Reviewing a nanobody against a cyanobacterial PIN domain

The target is a PIN domain-containing protein from Cyanophyceae, possibly one domain of a longer chain.

Target sequence: MSAIVFDSSVVIAILKQERGFESAESSLSDALISTVNLSEVSTYLARNSVPSDTIQEVLANFPIQVVPFDESLAIQAGCLYSSCKHLGLSLGDRACLALAMSRKRTVLTADKVWSKLDLGITIQVLR

Starting nanobody: QVQLQESGGGLVQPGGSLRLSCAASGTRIGLKGMGWYRQAPGKERELVASISLLGDTNYAESVEGRFTISRDNVKNTLYLQMNSLKPEDTAMYYCRDSLSRSWGQGTQVTVSS

Backbone model:
Amino acid sequence: MSAIVFDSSVVIAILKQERGFESAESSLSDALISTVNLSEVSTYLARNSVPSDTIQEVLANFPIQVVPFDESLAIQAGCLYSSCKHLGLSLGDRACLALAMSRKRTVLTADKVWSKLDLGITIQVLR
Amino acid sequence: QVQLQESGGGLVQPGGSLRLSCAASGTRIGLKGMGWYRQAPGKERELVASISLLGDTNYAESVEGRFTISRDNVKNTLYLQMNSLKPEDTAMYYCRDSLSRSWGQGTQVTVSS
Repeated sequence: MSAIVFDSSVVIAILKQERGFESAESSLSDALISTVNLSEVSTYLARNSVPSDTIQEVLANFPIQVVPFDESLAIQAGCLYSSCKHLGLSLGDRACLALAMSRKRTVLTADKVWSKLDLGITIQVLR
Repeated sequence: QVQLQESGGGLVQPGGSLRLSCAASGTRIGLKGMGWYRQAPGKERELVASISLLGDTNYAESVEGRFTISRDNVKNTLYLQMNSLKPEDTAMYYCRDSLSRSWGQGTQVTVSS
């Protein structure tokens, strides 16, 4: 029953059909994503000239549980700044990590840099 | 309900060609990643080729240069053009969308000398 928190890079890997995406796909129905990371996925599609209504349809059909980035998570993401600064992690990255820490869940990411974090949660990297 | 119907398989000699089709209903294949998988007797299913929402393609090393994945979003149909077929390509071939978790019945490809 362990839900996995997805970084936006994982969702993008699934959308791109990058080699190795299948393991992330198998976890998708039990996965969580922050609304901040959902915005990053939407941005990726927009940068690739996908029309707004198509973006909405694609994301509405994605079977992932969306978790709002509320005040508590926003403060937690801010409090992670010092632990994450040396690796150049964005607000979106810290939003993902904050969600995972608050729910005591594993994070899945496609970014190998995250393996250098020591935050007391399990971080898995897509190969 | 997503339904995927594969067709176009058959018996072919080594070096021959086949084109597989996957007619989709209940989903729009242009809004997601799509892929072809195959399963040989006694082996696990493996990804053969995929095409992303944006049209980026990926291929298993064993088929690269010989197989081409494509789609027609108007007909809502996925294709796999298979050239230079080898006995090792013998398998049941399945199409799959990345989100549905459903499999069709597949189409058999048999390459024998």

The site is mostly helical, comprising the target's stretch from Ile14 to Leu28 and a second region from Tyr44 to Pro63. Numbering is sequential along each chain and follows no antibody scheme. All structures and outcomes here are computed, and none has been tested experimentally.

Every edit is in the binder, and each step is compared with the parent, the best design so far. The first parent is the starting nanobody, which cannot be placed reliably on the target.

Step 1 makes Arg28Ile in CDR1 and Ser98Glu in CDR3, where neither original residue has a known partner. Introducing them lowers predicted affinity. The pair shifts the binder toward negative charge, but the variant's placement is also uncertain, so no contact explains the loss.

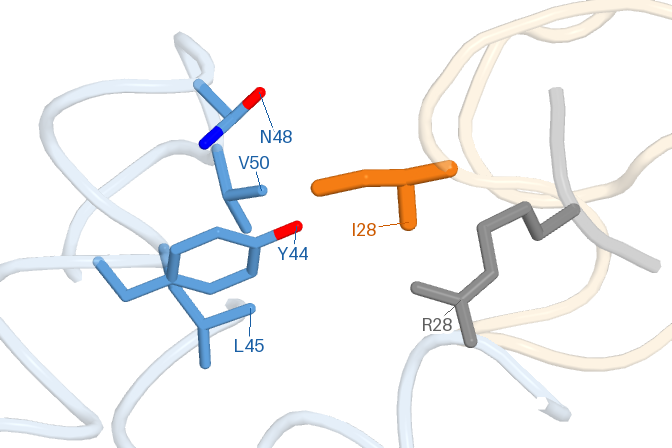
Arg28Ile near target Tyr44, Leu45 and Asn48, with the old binder laid onto the new pose, the old side chain gray, the new one orange and target residues blue. Each close-up shows one of several predicted models, with close polar atoms joined by dashes; the text counts only contacts that most of the models share.

Step 2 combines Ser50Asp and Asn58Asp in CDR2 with Arg96Lys in CDR3, all without established contacts. Against the parent, the result is predicted to be a poorer binder. Its pose stays unresolved, and the added acids cannot be judged apart from the exchange of basic residues.

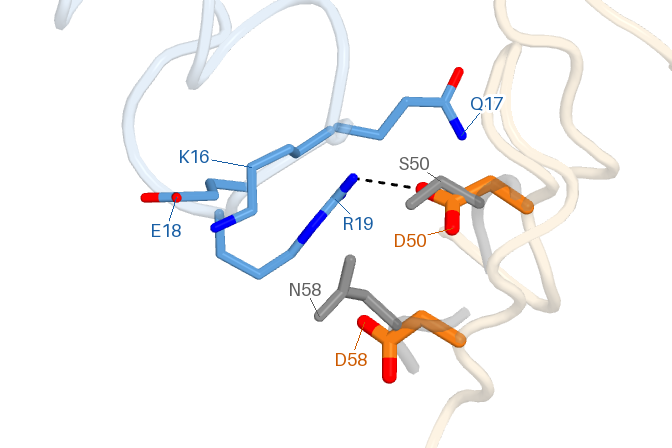
Ser50Asp and Asn58Asp with target Lys16, Gln17, Glu18 and Arg19.

Step 3 changes neighbouring CDR2 residues of unknown contact, through Ser50Ile and Ile51Arg. This binder is modelled as a weaker hit than the parent, with no clear interface. Position 51 usually faces into a nanobody's core, so a charge there may disturb the fold.

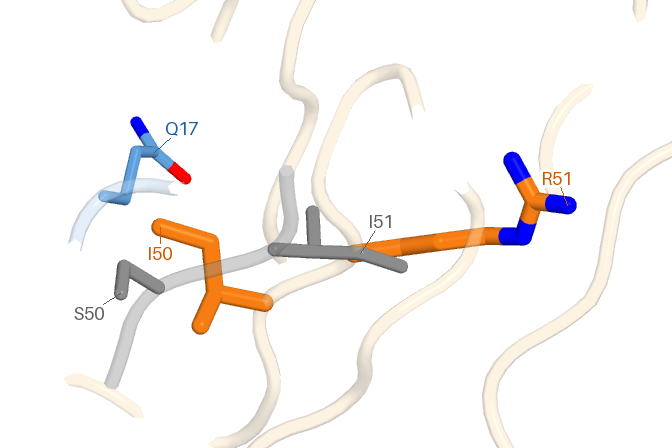
Ser50Ile and Ile51Arg with target Gln17.

Step 4 makes Ile51Tyr and Leu54Ile, at CDR2 positions with no assigned partners. If these go ahead, the parent is expected to remain the better binder. Tyrosine adds bulk and isoleucine branches closer to the backbone, but no dependable pose shows whether either matters.

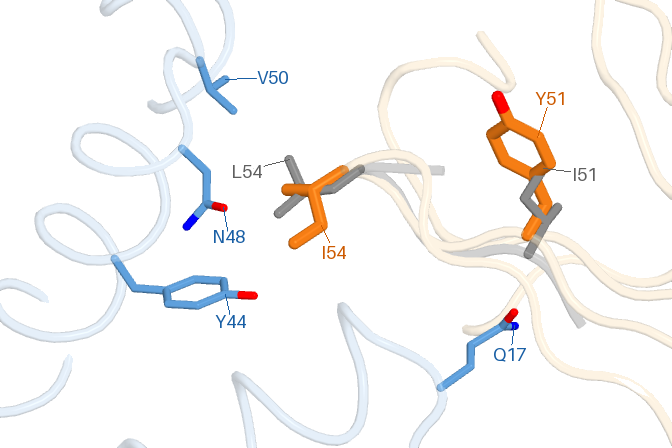
Leu54Ile and Ile51Tyr with target Gln17, Tyr44, Asn48 and Val50.

Step 5 pairs Lys32Pro in CDR1 with Asn58Lys in CDR2, where the old contacts are undefined. The edits reduce computed affinity and leave the docking uncertain. Proline restricts the backbone and might distort CDR1, though its effect is not isolated.

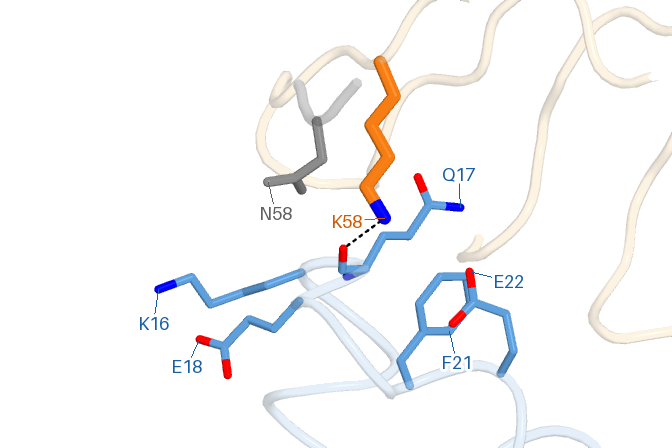
Asn58Lys with target Lys16, Gln17, Glu18, Phe21 and Glu22.

Step 6 applies Gly33Leu in CDR1 and Leu53Glu in CDR2, neither with a known partner beforehand. The prediction is a poorer binder than the parent, still without a settled position. Crowding at the former glycine or loss of a hydrophobic side chain could each contribute.

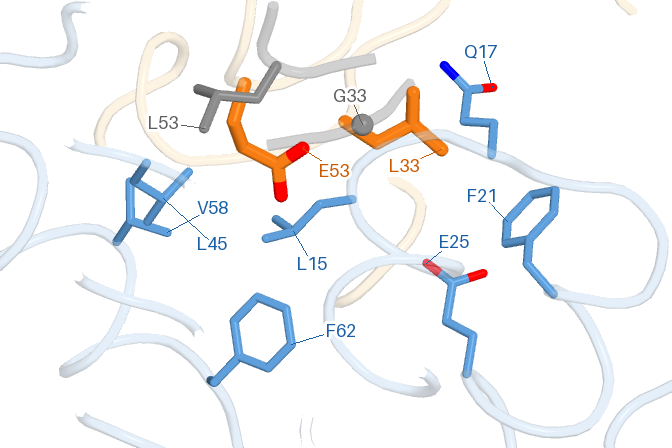
Leu53Glu and Gly33Leu with target Leu15, Phe21, Leu45, Val58 and Phe62.

Step 7 makes Leu31Tyr in CDR1 and Arg96Asp in CDR3, replacing residues whose contacts are unresolved. The variant comes out as a weaker predicted hit. One edit adds an aromatic ring and the other reverses a charge, but no reliable contacts distinguish their effects.

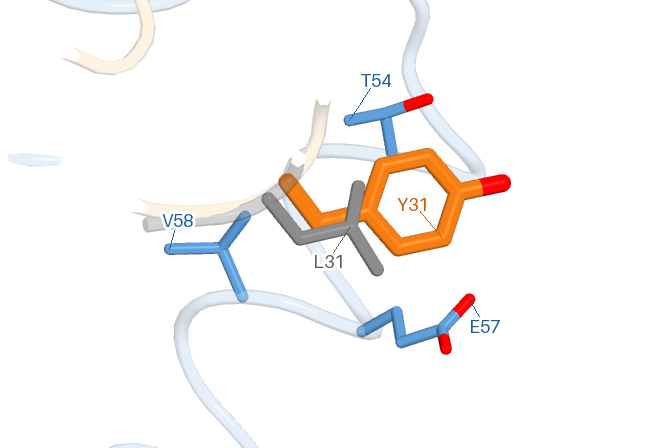
Leu31Tyr with target Thr54, Glu57 and Val58.

Step 8 joins Leu31Ala in CDR1 to Ser98Gly and Leu99Pro in CDR3, all lacking defined partners. The parent is expected to bind better than this variant, whose placement remains doubtful. The edits trim side chains and alter CDR3 flexibility together, so none can be blamed individually.

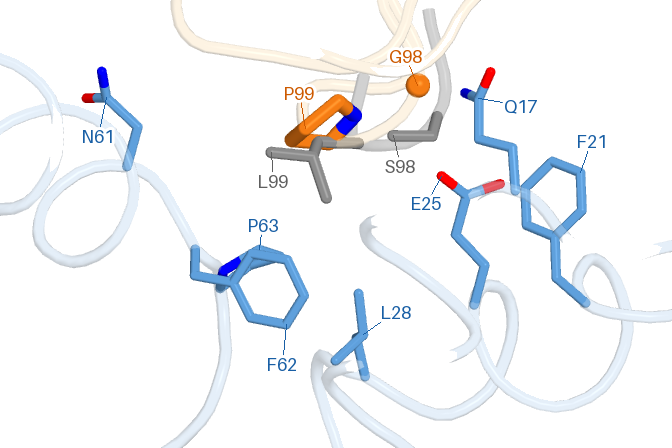
Leu99Pro and Ser98Gly with target Gln17, Glu25, Leu28, Phe62 and Pro63.

Step 9 makes Arg28Ser in CDR1, plus Leu54Arg and Tyr59Arg in CDR2, with no prior contacts to go on. Introducing them lowers modelled affinity. Two largely nonpolar side chains become charged, but no credible interface emerges to explain the result.

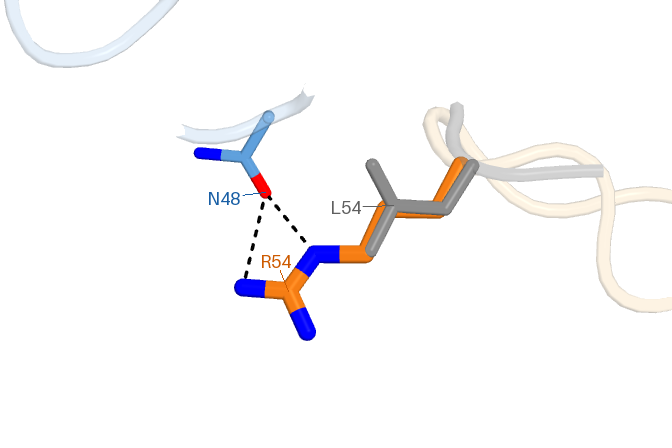
Leu54Arg near target Asn48, with the old binder laid onto the new pose.

Step 10 combines Arg28Asn in CDR1 with Arg96Asn and Ser98Arg in CDR3, none previously tied to a target residue. Predicted binding is about unchanged, and the parent stays. A tie between two designs of uncertain pose says little about what these positions tolerate.

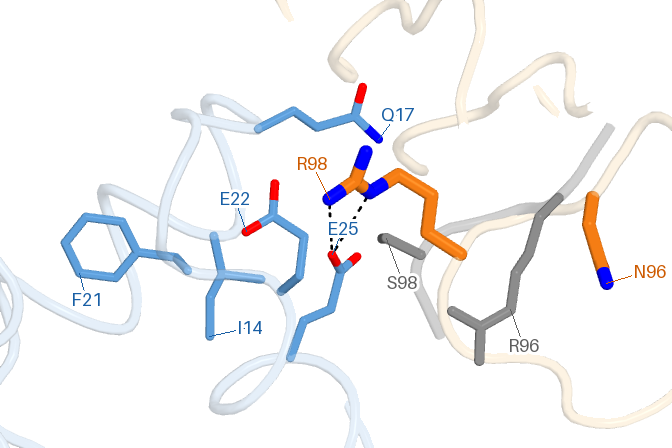
Ser98Arg and Arg96Asn with target Gln17, Phe21, Glu22 and Glu25.

Step 11 makes Leu31Met in CDR1, with Arg96Asn and Arg101His in CDR3, where the old partners are unknown. This is a weaker computed hit than the parent, and its position is unresolved. Losing positive charge may matter near the site's glutamates, though no contact confirms it.

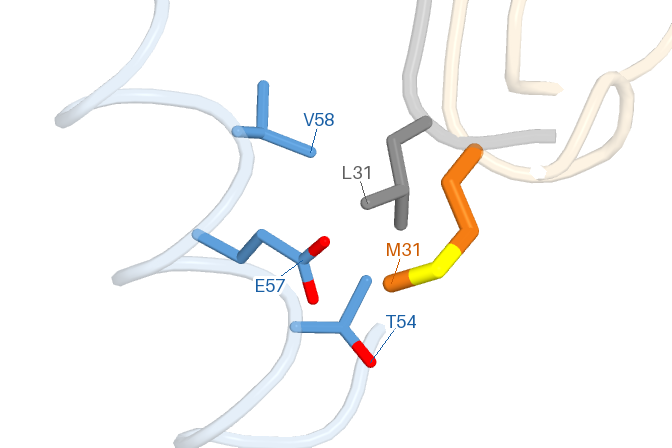
Leu31Met with target Thr54, Glu57 and Val58.

Step 12 pairs Ser50Tyr in CDR2 with Arg101Thr in CDR3, both without established contacts. With these edits, the parent is predicted to stay the better binder. No trustworthy pose separates the added bulk from the lost charge, and the starting sequence remains the parent.

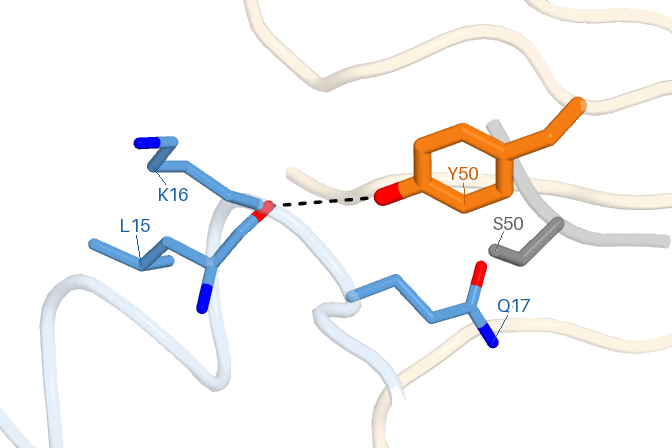
Ser50Tyr with target Leu15, Lys16 and Gln17.

Step 13 makes Asn58Trp in CDR2 and Leu99Pro in CDR3, where neither old residue has a defined partner. Introducing them greatly increases predicted affinity, and both are carried forward. The binder now has a well-defined pose, with Trp58 lying against target Arg19 and Pro99 nestled against target Leu28, Phe62 and Pro63.

An indole offers a broad face to an arginine side chain, while proline suits a hydrophobic patch and may stiffen CDR3. Neither edit gets sole credit. Pro99 also appears in the unsuccessful step 8, so its value may depend on having Trp58 or on keeping the binder's Leu31 and Ser98.

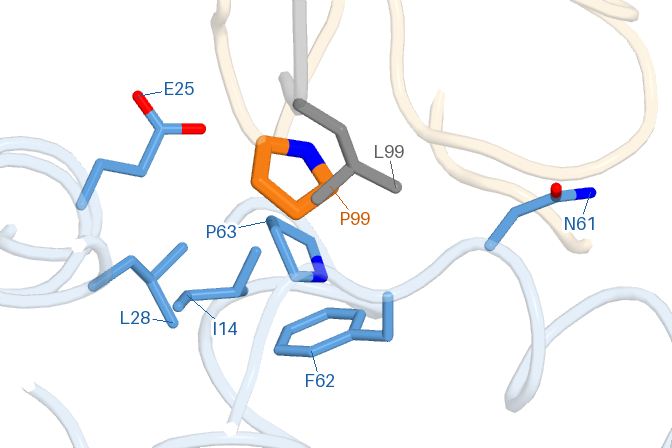
Leu99Pro with target Ile14, Glu25, Leu28, Phe62 and Pro63.

Step 14 applies Ser50Gly and Ser98Glu. In the parent, Ser50 only grazes target Gln17 and Arg19, while Ser98 hydrogen bonds to target Gln17 and Glu25. The variant is predicted to be a far poorer binder and is dropped. Its pose is no longer reliable. Glutamate at 98 would plausibly crowd the serine's partners and repel Glu25, and it also features in the loss at step 1. Glycine at 50 could contribute as well.

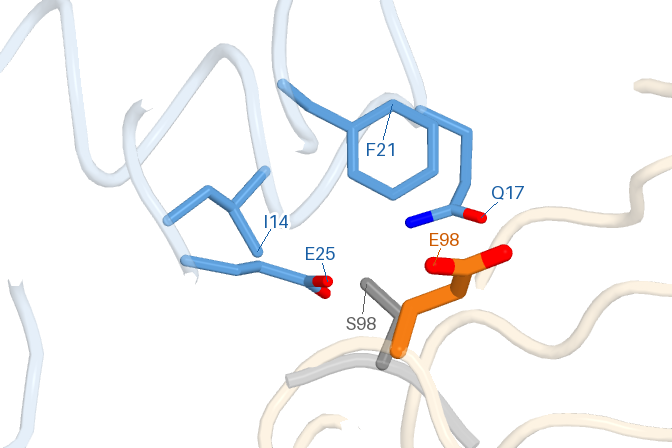
Ser98Glu with target Ile14, Gln17, Phe21 and Glu25, the variant laid onto the earlier design's pose.

Step 15 makes Ser50Pro and Arg101Leu. Ser50 lightly brushes target Gln17 and Arg19, and Arg101 has no consistent contact. This binder is a stronger predicted hit and becomes the parent. Pro50 rests against target Gln17, and Leu101 against target Glu25.

Elsewhere, the binder's Leu47 reaches target Glu22, its Leu53 meets target Leu15, and its Trp58 hydrogen bonds to the backbone of target Gln17. These gains suggest that CDR2 seats more closely, perhaps helped by proline's compact, rigid ring, although the two edits are not tested separately.

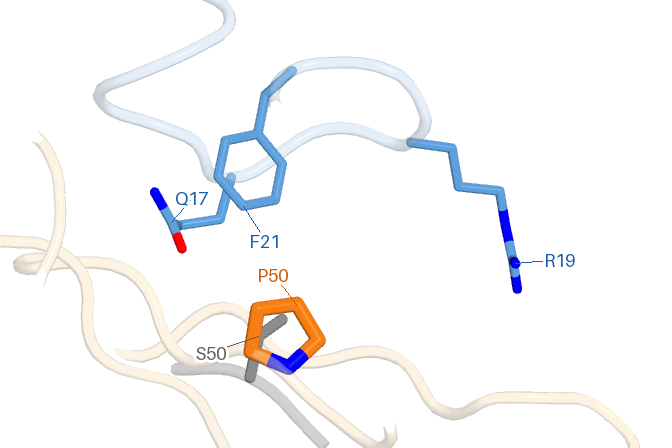
Ser50Pro with target Gln17, Arg19 and Phe21.

Step 16 combines Ser52Gly, Asp56Glu and Leu101Arg. Beforehand, Ser52 sits against target Lys16 and Gln17, Asp56 just reaches target Lys16, and Leu101 contacts target Glu25. With these edits the parent is expected to be outperformed, and all are kept. Gly52 skims target Leu15, Lys16 and Gln17, while Glu56 lies along Lys16. The binder's Leu53 gains a backbone-to-backbone hydrogen bond with target Leu15, and its Leu47 loses contact with target Glu22.

Removing the serine side chain may let the backbones approach, and the longer glutamate may reach the lysine more easily. The restored Arg101 keeps the contact with Glu25, so that contact does not require leucine. Both new charges complement their neighbours, but neither is modelled as a salt bridge, and the gain belongs to the edits as a group.

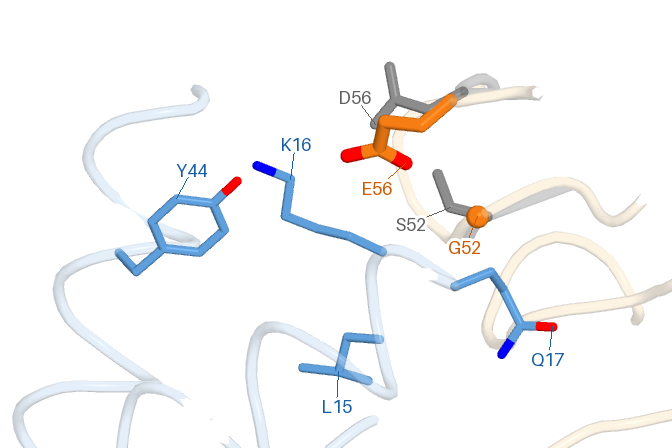
Ser52Gly and Asp56Glu with target Leu15, Lys16, Gln17 and Tyr44.

The design from step 16 is the best overall, with a confidently modelled interface and far better predicted binding than the start. It carries Ser50Pro, Ser52Gly, Asp56Glu, Asn58Trp and Leu99Pro.

Final nanobody: QVQLQESGGGLVQPGGSLRLSCAASGTRIGLKGMGWYRQAPGKERELVAPIGLLGETWYAESVEGRFTISRDNVKNTLYLQMNSLKPEDTAMYYCRDSPSRSWGQGTQVTVSS

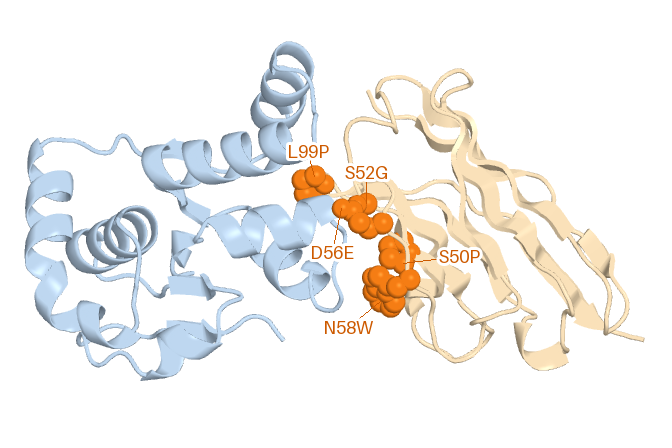
The final complex, with the target pale blue, the binder pale orange and side chains that differ from the start shown as orange spheres.

The predictions favor a binder whose CDR2 fits closely along the target's Leu15 to Arg19. That means compact residues at binder positions 50 and 52, here proline and glycine, with glutamate at 56 beside target Lys16 and a large aromatic at 58 against target Arg19. In CDR3, they favor proline at 99 on the target's Leu28, Phe62 and Pro63, and a small hydrogen-bonding residue at 98 for target Gln17 and Glu25.

Unchanged residues complete the modelled interface. The binder's Arg28 and Arg96 form salt bridges with target Glu57 and Glu25 respectively, and its framework Tyr37 hydrogen bonds to target Glu22. Binder leucines supply nonpolar contact: Leu31 with target Glu57 and Val58, Leu47 with Phe21, Leu53 with Leu15 and Val58, and Leu54 with Tyr44 and Asn48.

The predictions argue against acids at binder positions 96 and 98, charges in place of Leu53 or Leu54, and replacing Ile51. These cautions all come from combined edits, mostly without a reliable pose, so they are tentative.